The target is a plasmid stabilization system protein from Paracoccaceae.

Target sequence: MPVRLTPRARQDLTGIWEHGAAEWGEARANAYLRALAHLFNLIAEFPEMSPLRSEFTPPVRLHPHGAHLVVHLEDTAGVLVLRVISNRQDLLAALDV

Starting nanobody, numbered sequentially: QVQLVESGGGSVQAGGSLRLSCAASGSRYIFNQWGWYRQAPGKQRELVAAIDGNGITYYADFVKGRFTISRDNAKNTVYLQMNSLKPEDTAVYYCKAAYSPGLFSGETYSYWGQGTQVTVSS

All structures and outcomes here are computed predictions, untested by experiment.

Could N54->P, in CDR2, cost the binder some of its grip on the target?

Prediction: Yes, the modelled grip loosens sharply. Binder N54 rests against target H38 and hydrogen-bonds to it, whereas the variant has no reliable binding pose. Proline lacks that polar side chain and may also distort the loop. The starting design remains the incumbent.

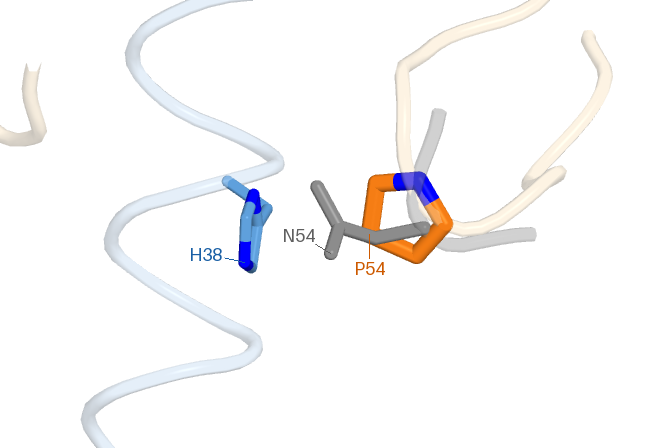
N54->P beside target H38, with the old side chain gray, the new one orange and target residues blue. These views use one predicted model apiece and draw its polar contacts as dashes; the text counts only contacts that most of the models share.

Does D52->G, in CDR2, undermine what the incumbent already does well?

Prediction: No, predicted binding improves, and this variant becomes the incumbent. Binder D52 only grazes target H38 and L42, and glycine grazes L42 alone. Binder A50 now reaches L42, and Q33 moves its hydrogen bond from the backbone of target N41 to that of L42, though N54 loses its bond to H38. Removing the charge may let this hydrophobic patch fit more closely.

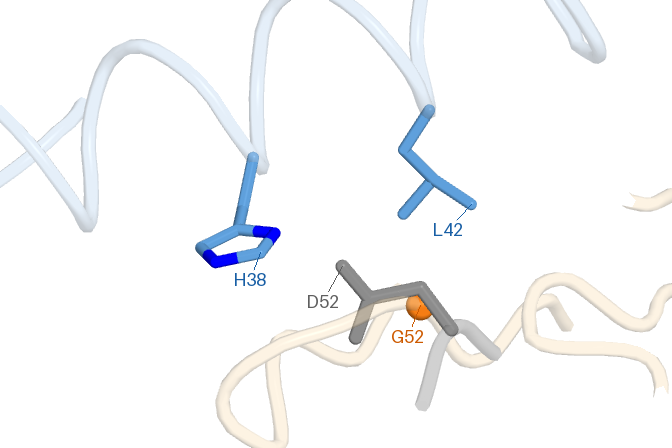
D52->G with target H38 and L42.

Would G35->P/A50->T, in CDR1 and CDR2, strengthen the binder's grip?

Prediction: No, the computed grip is far weaker, so neither edit is kept. The binder adopts a different pose, with both new residues against target L42 and neither touching F46. These positions may have little spare room.

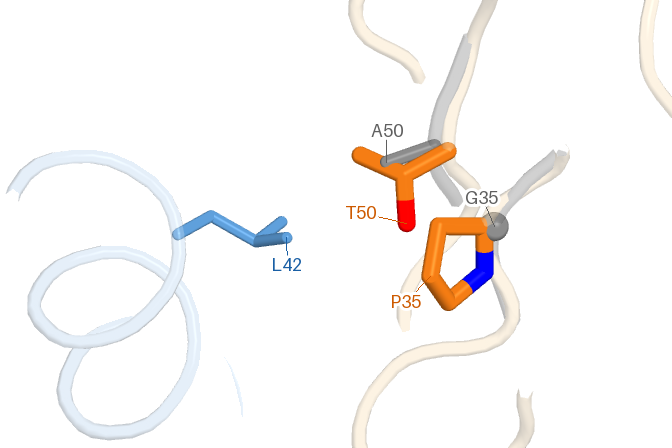
G35->P/A50->T near target L42, with the old binder laid onto the new pose.

Could G52->E cost the binder some grip?

Prediction: Yes, the predicted grip loosens, and G52 stays. Glutamate hydrogen-bonds to target H38 and lies against H38 and L42, but binder Q33 loses its bond to L42, and A50 its contact there. Binder K96 also fits less closely against target E45. Like aspartate, glutamate seems to hinder its neighbors' approach.

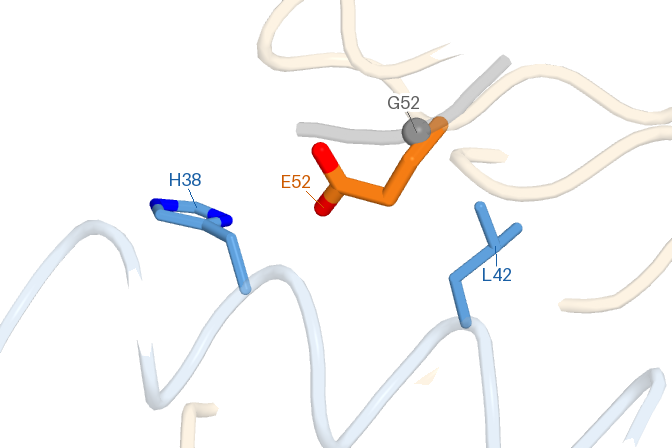
G52->E with target H38 and L42.

Does Y58->F/L103->K/F104->L, in CDR2 and CDR3, undermine the incumbent's hold?

Prediction: Yes, modelled binding weakens, and the edits are dropped. Binder F58 still meets target M49, while L104 keeps target A37 and F40 but misses L5. At 103, lysine gives up leucine's contacts with target A37 and H38 and merely brushes N41. That lost packing is a plausible cause, though it is not isolated.

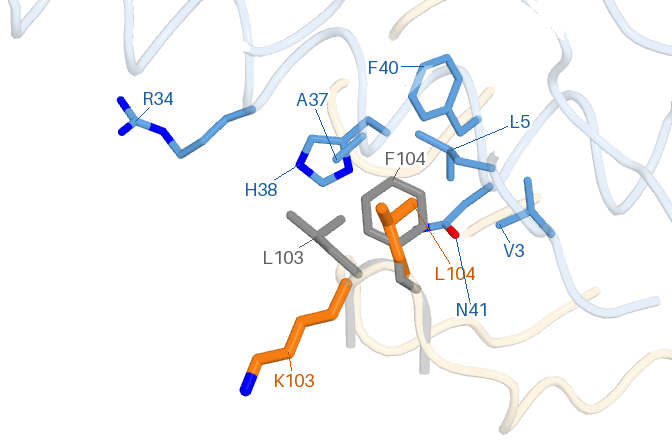
L103->K/F104->L with target residues including L5, A37, H38, F40 and N41.

Would Q33->N/F104->L/G106->S, in CDR1 and CDR3, strengthen the grip?

Prediction: Yes, predicted binding strengthens, and all three edits carry forward. Binder N33 stays against target L42 but loses the hydrogen bond and the N41 contact. Binder L104 trades target L5 for V3, keeps A37 and F40, and bonds to N41 through its backbone. Binder S106 skims target P2. CDR3 may sit better, but no single edit can take the credit.

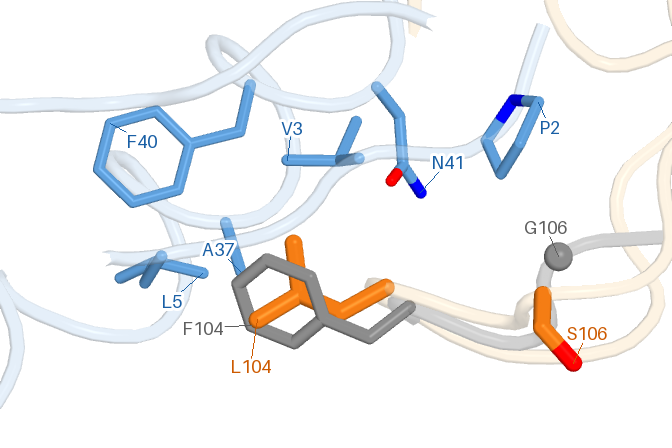
F104->L/G106->S with target P2, V3, L5, A37, F40 and N41.

Could A50->F/I56->V, both in CDR2, loosen the binder's hold?

Prediction: Yes, expected binding falls steeply, and the incumbent stands. Binder A50 sits against target L42 and F46, and I56 against H38, L39 and L42. The variant cannot be placed with confidence, perhaps because phenylalanine is too bulky for alanine's space.

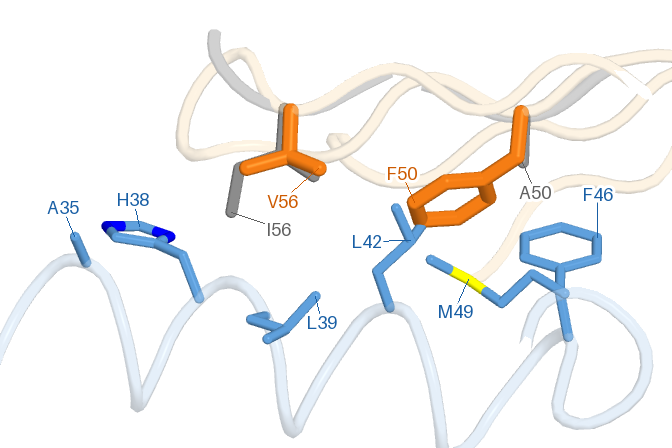
A50->F/I56->V laid onto the earlier design's pose, near target H38, L39, L42 and F46.

Does S100->R, in CDR3, undermine what the incumbent does well?

Prediction: No, predicted binding keeps pace, but the edit is not adopted. Where serine grazes target N41, arginine presses against it, forms a salt bridge with E45 and bonds to the M1 backbone. Meanwhile, binder I56 loses target H38 and L39, which may offset those gains.

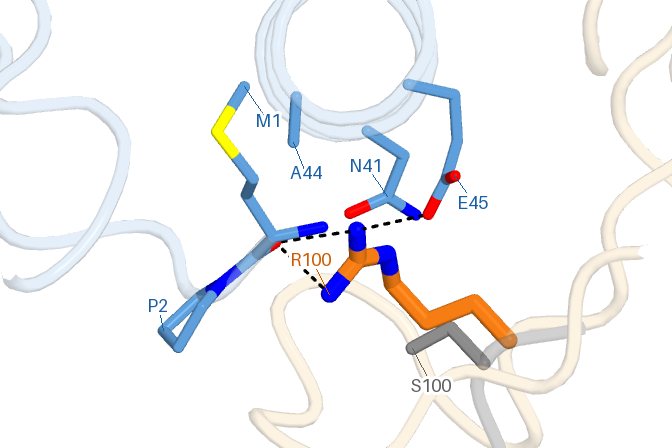
S100->R with target M1, P2, N41, A44 and E45.

Would L104->M, in CDR3, tighten the grip?

Prediction: No, computed binding stays roughly where it was, and L104 remains. Methionine keeps target F40 and the backbone bond to N41, exchanging V3 and A37 for L5. This hydrophobic patch appears to accept either side chain.

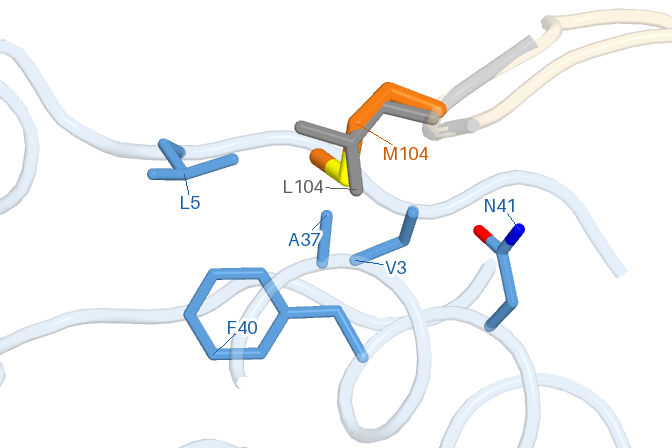
L104->M with target V3, L5, A37, F40 and N41.

Could I51->Y/I56->L, in CDR2, cost the binder some grip?

Prediction: No, the modelled grip tightens, making this variant the incumbent. Binder residue 51 only brushes target L42 before and after, while L56 keeps target H38 and L39 but loses L42. These contacts do not explain the improvement.

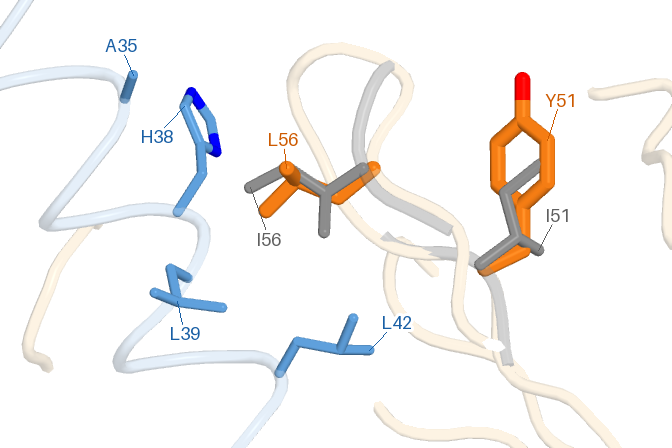
I51->Y/I56->L with target A35, H38, L39 and L42.

Does N33->R/L104->F undermine the incumbent's hold?

Prediction: Yes, predicted binding weakens, so both edits are discarded. Binder R33 adds contact with target N41, and K96 fits closer to target E45. However, binder F104 loses target F40, and the backbone bond to N41 passes to binder L103. The ring may seat less well than leucine, though arginine could also be responsible.

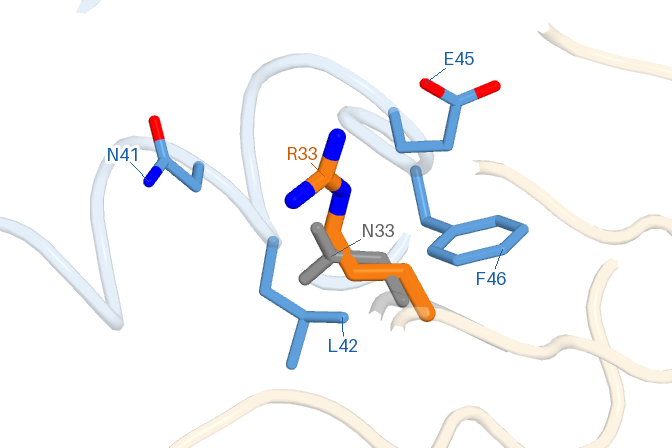
N33->R with target N41, L42, E45 and F46.

Would A50->Y/L56->N strengthen how the binder grips the target?

Prediction: No, the expected grip is much weaker, and the incumbent stays. No dependable pose emerges. Tyrosine may crowd target L42 and F46 where alanine fits, while asparagine puts a polar group where leucine meets target H38 and L39.

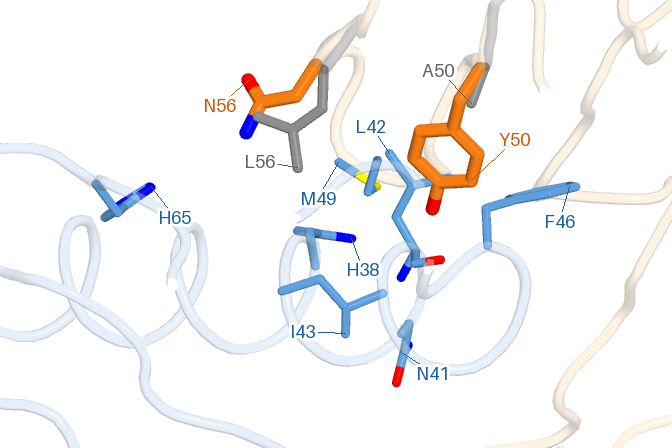
A50->Y/L56->N laid onto the earlier design's pose, near target H38, L42, F46 and M49.

Could W34->M/G53->S/T108->S, one edit in each CDR, loosen the grip?

Prediction: Yes, the computed grip loosens, and the variant is set aside. Binder M34, like tryptophan, only skims target F46. Binder S53 gains a hydrogen bond to target H38, but L56 loses its contact there. Binder S108 keeps threonine's bonds to target M1 and E45 and nestles against M1. The new bond may not repay the lost packing, or replacing the normally buried W34 may unsettle the binder.

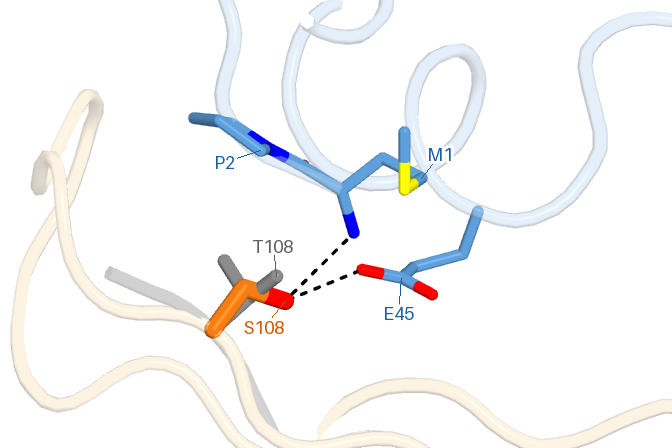
T108->S with target M1, P2 and E45.

Does S100->Y/T108->S, in CDR3, undermine what the incumbent does well?

Prediction: No, it builds on it, with stronger predicted binding, and both edits are kept. Where serine grazes target N41, binder Y100 lies against P2, N41 and E45 and hydrogen-bonds to E45 and the M1 backbone. Binder S108 keeps its M1 bond, drops its E45 bond and meets P2, while L103 gains target R34. This broader coverage apparently outweighs binder L56 losing target H38, and L104 losing target F40 and its N41 bond.

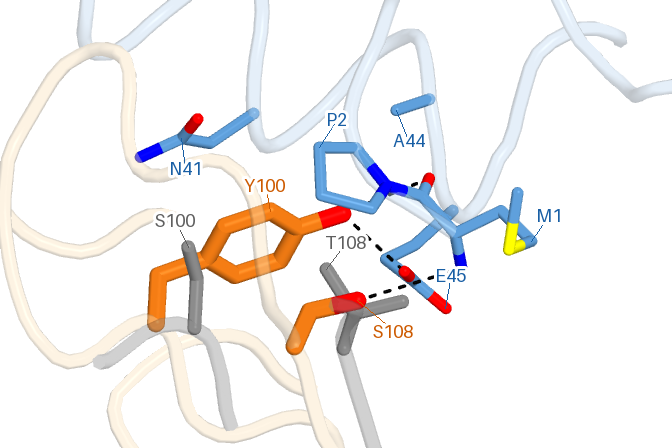
S100->Y/T108->S with target M1, P2, N41, A44 and E45.

Would K96->Y, in CDR3, strengthen the grip?

Prediction: No, the modelled grip weakens, and K96 stays. Tyrosine still meets target F46 and hydrogen-bonds to E45, but cannot replace lysine's salt bridge with E45. Binder L56 and L104 regain target H38 and F40 respectively, while binder N33 loses target L42. The charge pairing probably matters here.

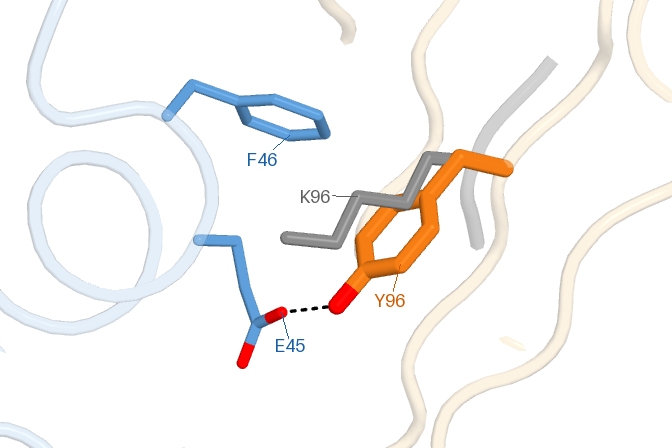
K96->Y with target E45 and F46.

Could Y51->V/N54->S/S108->F cost the binder some of its hold?

Prediction: Yes, the predicted hold loosens greatly, and none of the edits is kept. Binder V51 still brushes target L42, and S54 still meets H38. Binder F108 lies against target M1 and P2 without serine's hydrogen bond, and Y100 loses its packing with P2 and E45, although L104 regains target F40. The added ring may displace Y100, but its effect is not isolated.

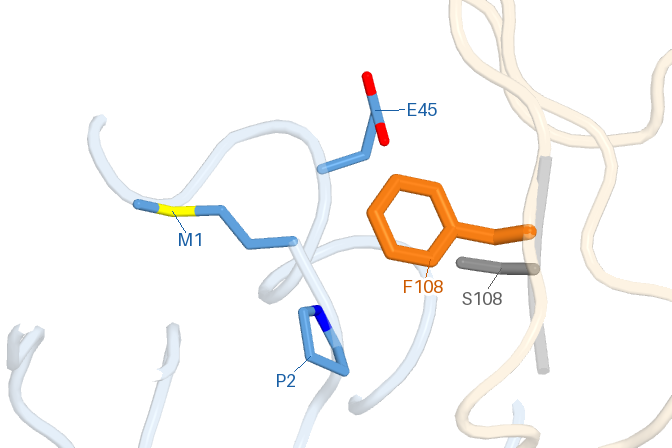
S108->F with target M1, P2 and E45.

Does N33->Q/Y51->I/Y100->S, restoring three starting residues, undermine the incumbent?

Prediction: Yes, computed binding weakens, and the incumbent stands. Binder Q33 recovers target N41 and its bond to L42, while I51 only grazes L42. Binder L104 regains target F40 and its N41 bond, and S108 trades target P2 for a bond to E45. Binder S100, however, merely brushes N41, and losing tyrosine's broad contact probably contributes to the decline.

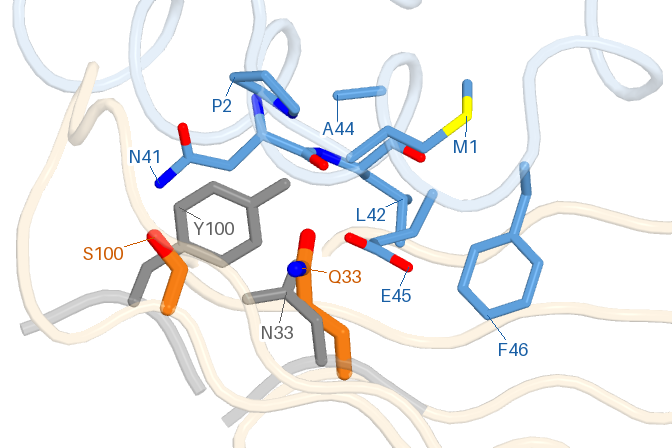
N33->Q/Y100->S with target residues including M1, P2, N41, L42 and E45.

The best design overall carries Q33->N/I51->Y/D52->G/I56->L/S100->Y/F104->L/G106->S/T108->S. It is predicted to bind far better than the starting nanobody, with a confidently modelled interface.

Final sequence: QVQLVESGGGSVQAGGSLRLSCAASGSRYIFNNWGWYRQAPGKQRELVAAYGGNGLTYYADFVKGRFTISRDNAKNTVYLQMNSLKPEDTAVYYCKAAYYPGLLSSESYSYWGQGTQVTVSS

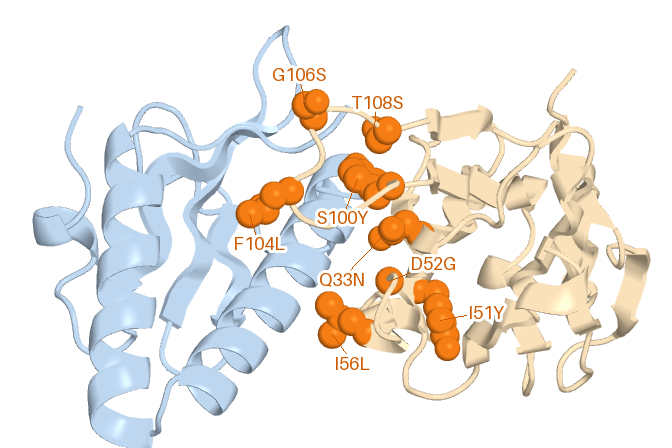
The final complex, with the target pale blue, the binder pale orange and side chains that differ from the start as orange spheres.

What does this target want from a binder?

The predictions favor hydrophobic cover for target L39, L42, F46 and M49, supplied by binder framework residues Y37 and L47, by A50, L56 and Y58 in CDR2, and bordered by N33. Binder Y37 also bonds to target E48, and N54 rests on target H38. In CDR3, they favor a positive K96 opposite target E45, leucines at 103 and 104 against the helix around target A37, and tyrosine at 100 paired with a small hydroxyl side chain at 108 near target M1 and P2.

They disfavor acidic residues at binder position 52, proline at 54 and tyrosine in place of K96. Larger residues at 50, lysine at 103 and phenylalanine at 108 also look risky, though each appears only alongside other edits. An added hydrogen bond or salt bridge does not guarantee better predicted binding, especially when packing is lost elsewhere.